# Designing a minibinder for a MAGI-3 PDZ domain

An arginine stands on the strand that lines the peptide-binding groove of this PDZ domain from rat MAGI-3 (membrane-associated guanylate kinase, WW and PDZ domain-containing protein 3). Its long side chain offers both a positive charge and a surface to pack against. Our binder is a 94-residue helical miniprotein, and every structure and outcome here comes from calculation, with no measurement behind it.

Target sequence: DVFLRKQESGFGFRVLGGDGPDQSIYIGAIIPLGAAEKDGRLRAADELMCIDGIPVKGKSHKQVLDLMTTAARNGHVLLTVRR

Starting binder: SRLMRILRRALRRIERAVRRSRRGQREIYRILLRLYRQFRRAGYRRIAEIFRQFARYVRNAPVSPREFLRRFRRLVRLFERHFLFGPLDKMPLF

Here is the predicted structure of the unmutated complex.
Amino acid sequence: DVFLRKQESGFGFRVLGGDGPDQSIYIGAIIPLGAAEKDGRLRAADELMCIDGIPVKGKSHKQVLDLMTTAARNGHVLLTVRR
Amino acid sequence: SRLMRILRRALRRIERAVRRSRRGQREIYRILLRLYRQFRRAGYRRIAEIFRQFARYVRNAPVSPREFLRRFRRLVRLFERHFLFGPLDKMPLF
């Protein structure tokens, strides 16, 4: 698990994938100087398994974005990733 | 796109400014604040804040000019890849 607190620039990563229920969701980019880079545990290409305890398997890219939007409103996120 | 051209021009100016002592540092700061304002006016608030963070970084942190440039170049390359795969305002940056 990776816990991140939001900065003014957000959490500092990009999510890719999820164009269908069988497509993986993964970390596409880590933004320099952002929260995720400062934490140091996330890597690009890490597969995203859960957002705040909610599994992403079977969810669309839009549904995953909605979960991340809720996390951004809360100001923090717990990510479960698989390398 | 227009914003990507602005960002590439800013990178070239920063590359030149890195070779100058204190005047270069002040110039880099001003370039980054201009990028912040340009992206904010275009509606990209989160992205604009990244440039503001870089401006604070160059002003307040004891970082080598080479390390600053390495990080800024990495940022520009990320935006180049994102522009190739979609518009900035639809990019799922969190």
């Amino acid at each position: 698990d990776v816990f991140l607190r939001k900065q003014e620039s957000g959490f500092g990563f990009r999510v890719l994938g999820g164009d269908g229920p069988d497509q993986s969701i993964y970390i596409g980019a880590i933004i320099p100087l952002g929260a995720a880079e400062k934490d140091g545990r996330l890597r690009a290409a890490d597969e995203l398994m859960c957002i705040d305890g909610i599994p992403v398997k079977g969810k669309s890219h839009k549904q995953v974005l909605d979960l991340m939007t809720t996390a951004a409103r809360n100001g923090h996120v717990l990510l479960t990733v698989r390398r | 796109s227009r914003l990507m051209r602005i960002l590439r021009r800013a990178l070239r100016r920063i590359e030149r400014a890195v070779r100058r002592s204190r005047r270069g540092q002040r110039e880099i700061y001003r370039i980054l604040l201009r990028l912040y304002r340009q992206f904010r006016r275009a509606g990209y608030r989160r992205i604009a804040e990244i440039f503001r963070q870089f401006a604070r970084y160059v002003r307040n942190a004891p970082v080598s000019p080479r390390e600053f440039l390495r990080r800024f170049r990495r940022l520009v390359r990320l935006f180049e890849r994102h522009f190739l795969f979609g518009p900035l305002d639809k990019m799922p940056l969190f």

That arginine is the target's R14. Nearby lie a polar loop (Q7, E8, S9), a hydrophobic loop (I31, P32, L33) and a helix carrying L65 and M68. The binder meets them with its third and fourth helices and its C-terminal tail. Mutations are always in the binder, and the residues they touch belong to the target. Each variant is compared with the reference, the best design so far.

1. What happens with Q53G, F54L and L75V? Q53 hydrogen-bonds to the target's Q7 and S9, F54 rests on P32 and L33, and L75 touches P32. Predicted affinity is lower, and the model finds no reliable placement for the binder. Smaller side chains probably cover the loops less well, and glycine may also weaken the third helix.

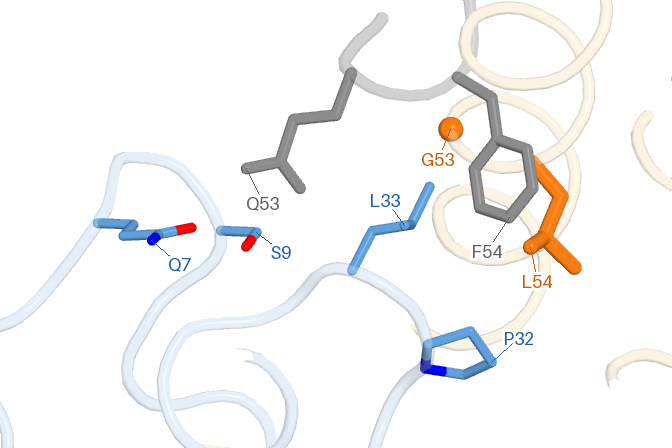
F54L and Q53G beside target Q7, S9, P32 and L33, with old side chains gray, new ones orange and target residues blue. These views use one predicted model apiece and draw its polar contacts as dashes; some don't hold up in repeat predictions, and the text doesn't count them.

2. How do E49D and L93A fare together? E49 lies against the target's E8 and S9, close to E8's like charge, while L93 in the tail contacts I31. This variant is less likely to bind, by the model, and its pose is uncertain. Aspartate keeps the negative charge and alanine gives up hydrophobic surface, so either could be responsible.

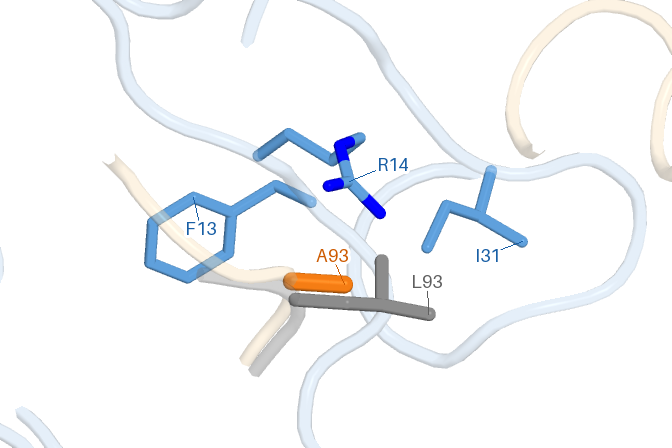
L93A with target F13, R14 and I31.

3. What follows from R46G, H82N and F94A? R46 touches the target's S9, and H82 hydrogen-bonds to R14. The terminal F94 makes backbone hydrogen bonds with F11, G12 and F13 and nestles against V15, L65 and M68. Predicted affinity is much lower, with no dependable pose. PDZ domains typically hold a hydrophobic terminal side chain in a pocket, so losing the ring is a plausible cause, though it is not tested alone.

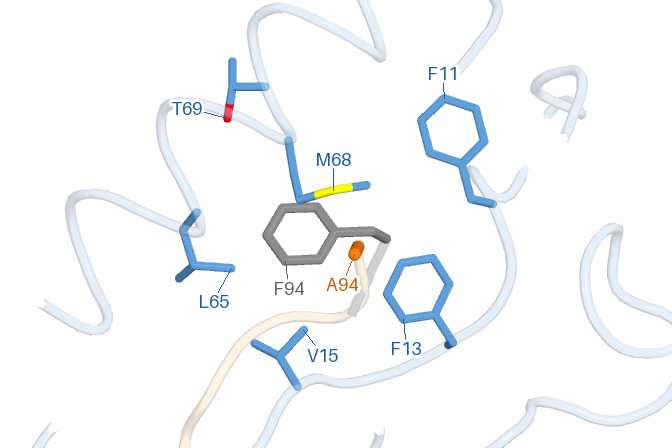
F94A among target F11, F13, V15, L65, M68 and T69.

4. Do P62R and H82E make a difference? P62 has no lasting contact with the target, whereas H82 leans on R14 and hydrogen-bonds to it. Predicted affinity is essentially unchanged, and the reference stays. R62 also makes no steady contact. E82 has a backbone hydrogen bond with R14 and touches A29, but forms no salt bridge, so one set of contacts seems to replace another of similar value.

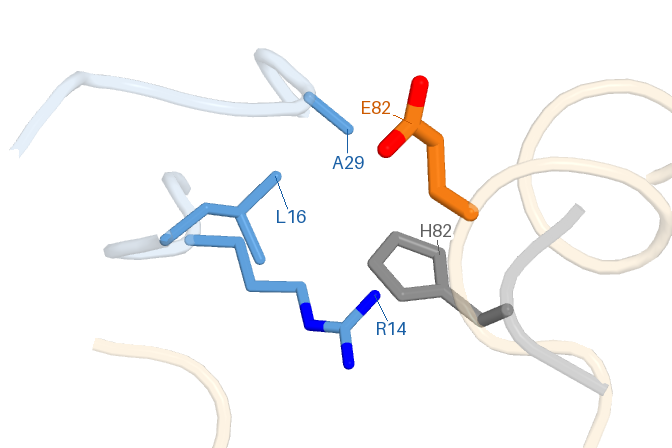
H82E near target R14, L16 and A29.

5. What about R46T with L93D? The original residues contact the target's S9 and I31, respectively. By the model, the variant is far less likely to bind, and it cannot be placed with confidence. Aspartate puts a charge where leucine met a hydrophobic neighbor, which is probably costly, and threonine is a poor helix former.

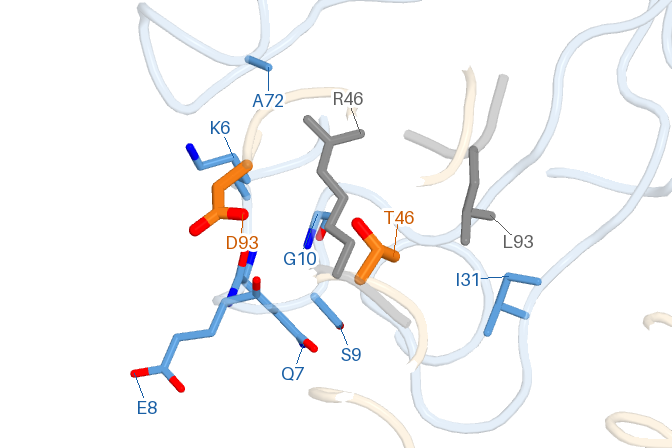
R46T and L93D overlaid on the reference pose, with the target's K6 to G10 stretch and I31.

6. How does the interface respond to E49W and L75F? E49 sits beside the target's E8 and S9, and L75 meets P32. Predicted affinity falls sharply, and no clear pose emerges. Tryptophan removes the like charge next to E8, but one or both rings may be too bulky for these shallow contacts.

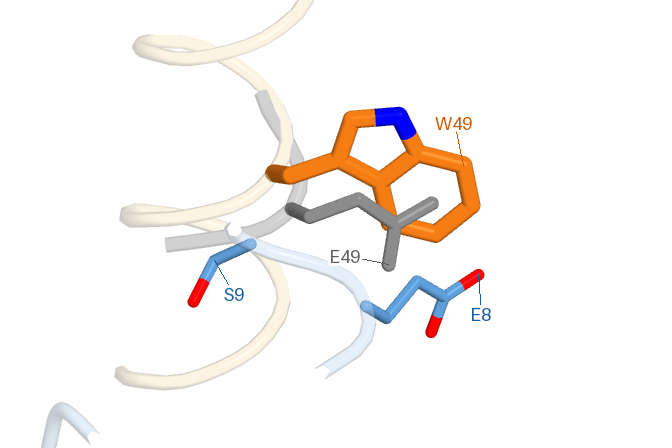
E49W next to target E8 and S9.

7. What comes of combining F54A, L75F and M91H? F54 and L75 share the target's P32, F54 also covers L33, and M91 lies along R14. The result is lower predicted affinity and an unresolved pose. A larger ring at 75 apparently does not make up for the one removed at 54, although the tail mutation could contribute too.

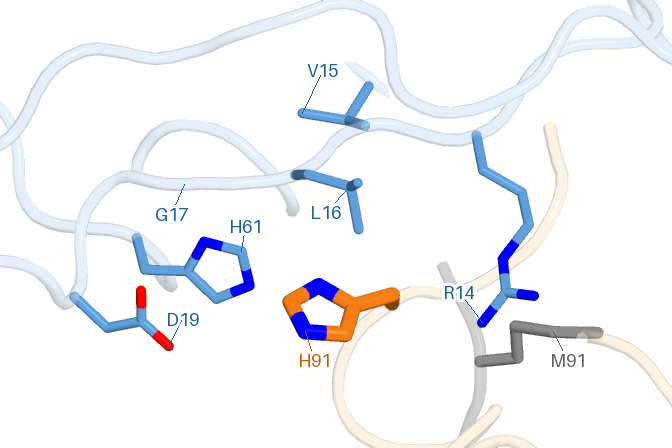
M91H with target R14, V15, L16, G17, D19 and H61.

8. Where do R46Y and Q53E lead? Both positions face the target's polar loop, R46 touching S9 and Q53 hydrogen-bonding to Q7 and S9. The model rates this variant less likely to bind and gives it no trustworthy placement. Glutamate cannot donate hydrogen bonds as glutamine does, and it adds negative charge near E8. Tyrosine's share is unknown.

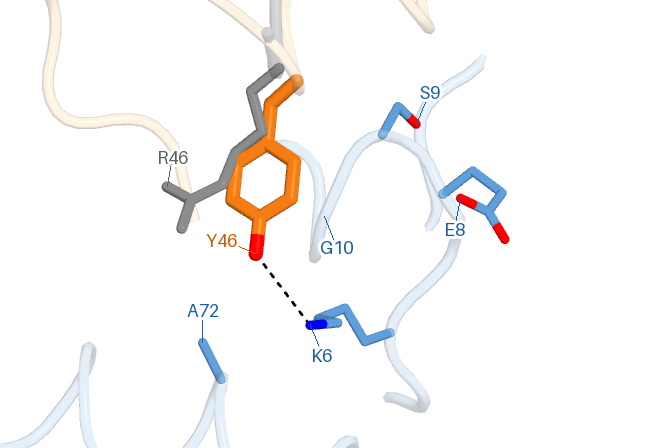
R46Y with target K6, E8, S9, G10 and A72.

9. What do R46L and P92G do? R46 contacts the target's S9, and P92 in the tail rests on L65. Predicted affinity is much higher, and this variant becomes the reference. L46 still touches S9, while G92 forms a backbone hydrogen bond with V15. The binder's Q53 also gains contact with L33, including a hydrogen bond to its backbone. Proline lacks a backbone NH, so replacing it plausibly lets the tail pair with the target's strand, though leucine may share the credit.

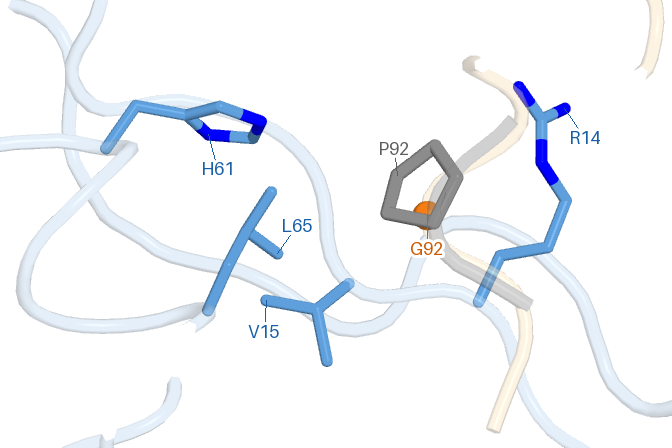
P92G beside target R14, V15, H61 and L65.

10. What is the effect of R45H, M91E and L93E? R45 has no regular partner on the target, M91 now has a backbone hydrogen bond with R14 as well as lying against it, and L93 touches I31. The variant is much less likely to bind, by the model, which settles on no pose. Glutamates might seem suited to nearby R14, but, as with L93D, a charge facing I31 may cost more than it earns.

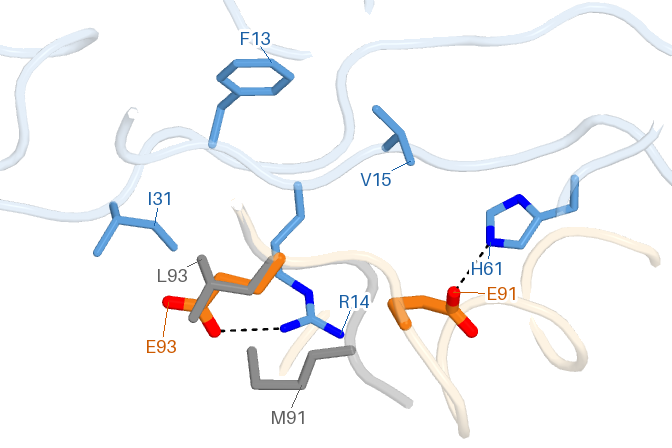
L93E and M91E with target F13, R14, V15, I31 and H61.

11. How about R45Y with F94V? R45 makes no steady target contact, while F94 joins the backbone of F11, G12 and F13 and presses on L65 and M68. Predicted affinity drops a long way, leaving the binder's position in doubt. Valine is a common terminal residue in PDZ ligands, but here it may fill the pocket less well than phenylalanine.

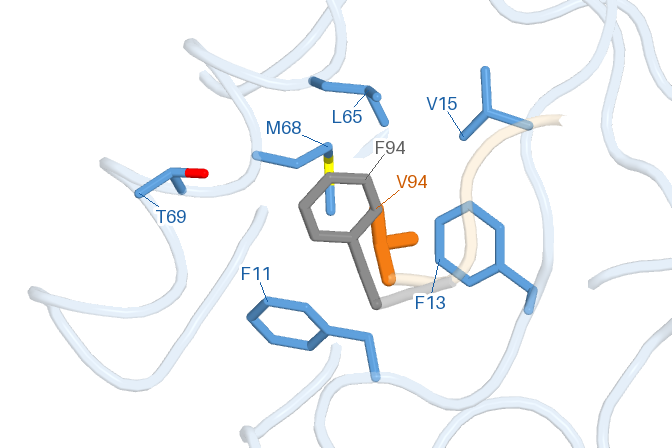
F94V with target F11, F13, V15, L65, M68 and T69.

12. What do Q53L and F54V bring? Q53 hydrogen-bonds to the target's Q7, S9 and the backbone of L33, and F54 covers P32 and L33. Much lower affinity is predicted, without a convincing pose. A leucine side chain cannot make those hydrogen bonds and valine has less reach than phenylalanine, so both grips probably loosen.

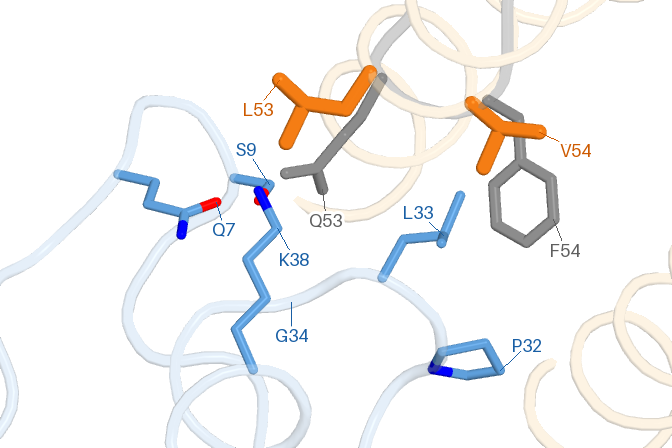
Q53L and F54V overlaid on the reference pose, with target Q7, S9, P32, L33, G34 and K38.

13. How does the model judge E49N and H82F? E49 is still near the like charge of the target's E8, and H82 hydrogen-bonds to R14. This variant is more likely to bind, by the model, and takes over as the reference. N49 keeps touching E8 and S9 and adds a hydrogen bond to E8's backbone, while F82 lies against R14 and I31. Relief of charge repulsion and extra hydrophobic contact are both reasonable explanations.

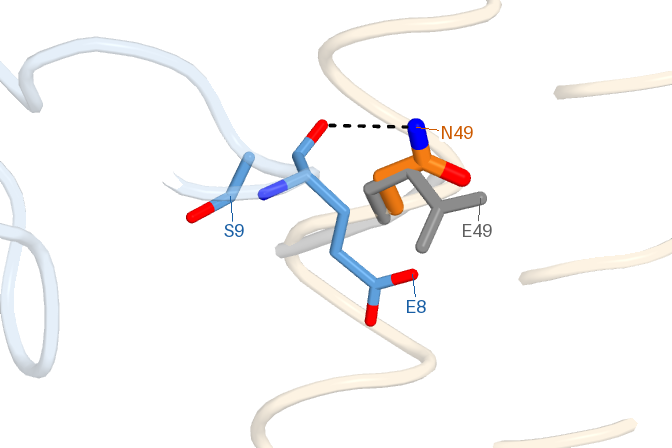
E49N beside target E8 and S9.

14. What happens when R74L, F82D and F94V come together? R74 touches the target's P32 and forms a salt bridge with E37, F82 contacts R14 and I31, and F94 occupies the terminal pocket. Predicted affinity is lower. L74 keeps P32 but loses the salt bridge, and D82 trades its packing for a salt bridge with R14. V94 retains the backbone bonds and touches F13, V15 and M68, but not L65. The binder's L78 also leaves I31. The new charge pair apparently cannot offset these losses.

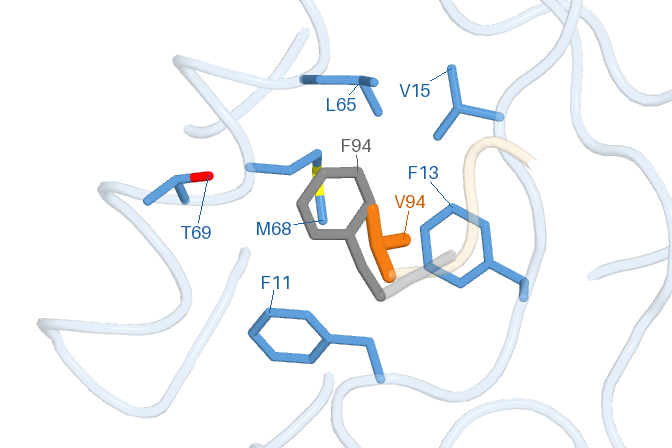
F94V in the pocket of target F11, F13, V15, L65, M68 and T69.

15. And Q53S paired with F54L? Q53 links the target's Q7 and S9 to L33, and F54 spans P32 and L33. By the model, binding becomes far less likely. S53 only grazes E8 and S9, L54 keeps L33 but loses P32, and the binder's L78 slips off I31. Serine seems too short to bridge the loops, and leucine too small to replace the ring.

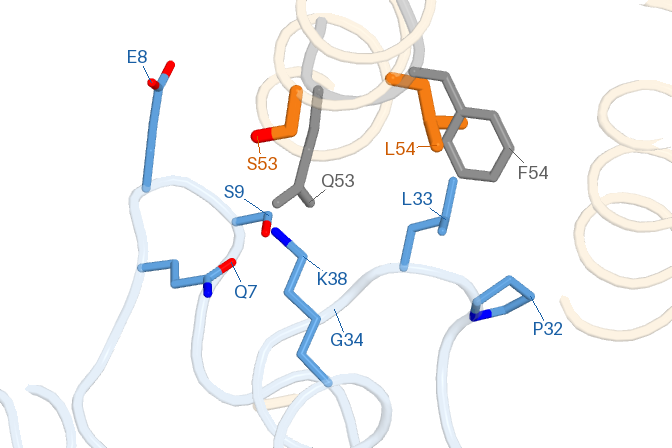
Q53S and F54L with target Q7, E8, S9, P32, L33, G34 and K38.

16. What changes with L46T and I50F? L46 rests on the target's S9, and I50 on I31. Predicted affinity is much lower. T46 hardly reaches S9, but F50 touches S9, I31 and G34, and the binder's R74 gains a hydrogen bond to the backbone of I30. The contacts do not explain a drop this large, though crowding by the ring or threonine's poor fit in a helix might.

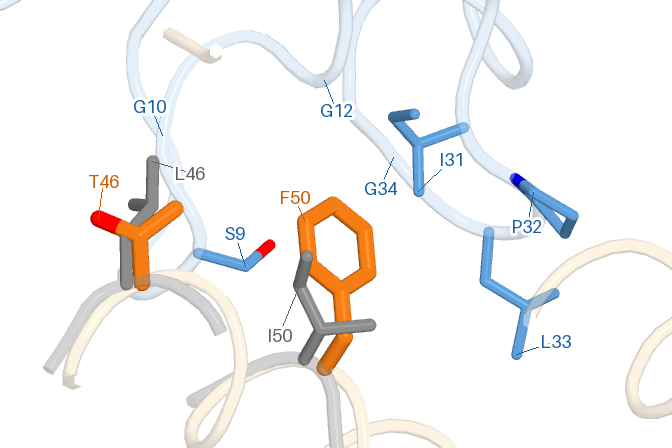
I50F and L46T with target S9, G10, G12 and the I31 to G34 stretch.

17. How do L46R and Q53N play out? L46 contacts the target's S9, while Q53 hydrogen-bonds to Q7, S9 and L33's backbone. The model finds this variant less likely to bind. The restored arginine still touches S9. N53 keeps the bonds to S9 and L33 but loses Q7 and the packing against L33, and the binder's R56 loses its salt bridge with E8. The shorter amide may lack the needed reach, although the arginine could also matter.

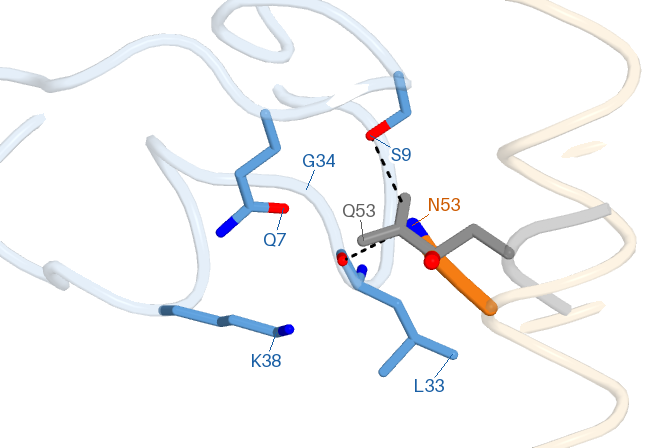
Q53N with target Q7, S9, L33, G34 and K38.

18. What results from R56Y and G92L? R56 forms a salt bridge with the target's E8, and G92 pairs with V15 through the backbone. There is a large fall in predicted affinity. Y56 has no lasting target contact. L92 keeps the backbone bond and adds contacts with V15, H61 and V64, while the binder's F94 picks up F13 and V15. Since the tail gains contacts, the lost salt bridge is the more visible suspect, but strain from leucine cannot be excluded.

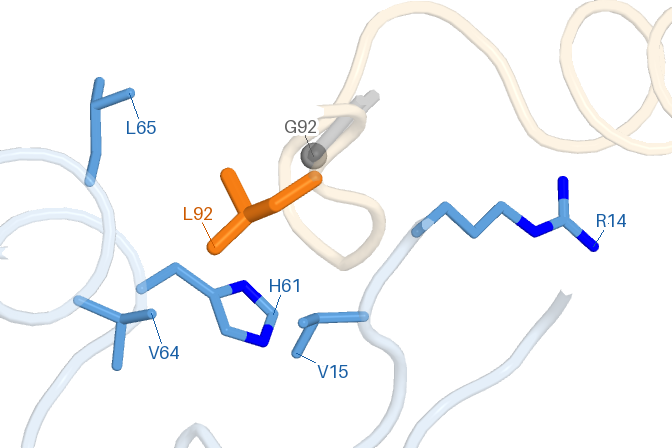
G92L with target R14, V15, H61, V64 and L65.

19. What do R71K, L78I and F85E amount to? R71 touches the target's L33 and forms a salt bridge with E37, L78 contacts A29 and I31, and F85 has no steady partner. Predicted affinity is higher, making this the new reference. K71 and I78 preserve their predecessors' contacts, while E85 adds a salt bridge with R14. That bridge is the likeliest source of the gain, though it is not isolated. Unlike D82, it leaves F82 in place against the arginine.

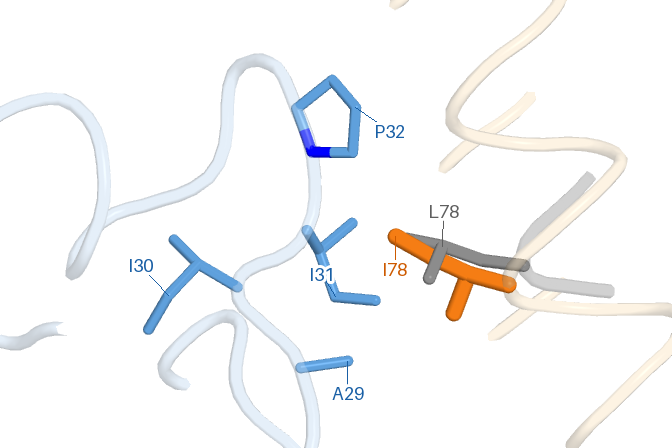
L78I beside target A29, I30, I31 and P32.

Variant 19 is the best design overall, carrying R46L, E49N, R71K, L78I, H82F, F85E and P92G. Its modelled interface is confident, and its predicted affinity is much higher than that of the starting binder.

Final binder: SRLMRILRRALRRIERAVRRSRRGQREIYRILLRLYRQFRRAGYRLIANIFRQFARYVRNAPVSPREFLRKFRRLVRIFERFFLEGPLDKMGLF

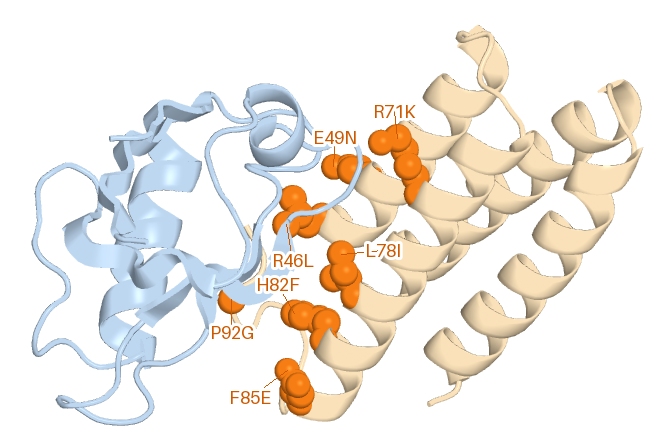
The final complex, with the target pale blue, the binder pale orange and side chains that differ from the start shown as orange spheres.

So what does this target want? Since the mutations come in groups, the lessons for single positions are inferences. The predictions favor a binder tail that pairs with the target's strand: M91 along R14, glycine rather than proline at 92 opposite V15, a hydrophobic L93 against I31, and a terminal F94 in the pocket by L65 and M68.

Over the target's hydrophobic loop and neighboring A29, they favor the binder's aromatic F54 and Y57 with medium-sized aliphatic side chains at 50, 75 and 78. At the polar loop, they favor leucine at 46, a neutral amide at 49, and a glutamine at 53 long enough to connect Q7 and S9 with L33. Complementary charges surround this core. The binder's R52 and R56 meet E8, K71 and R74 meet E37, and E85 meets R14, with F82 packed alongside.

The predictions argue against shrinking 53, 54 or 94, placing an acid at 93, adding rings at 50 or 75, and giving up the salt bridges to E8 and E37. Extra contacts alone do not ensure higher predicted affinity. The favored designs add hydrogen bonds and charge pairs while keeping the hydrophobic core of the interface intact.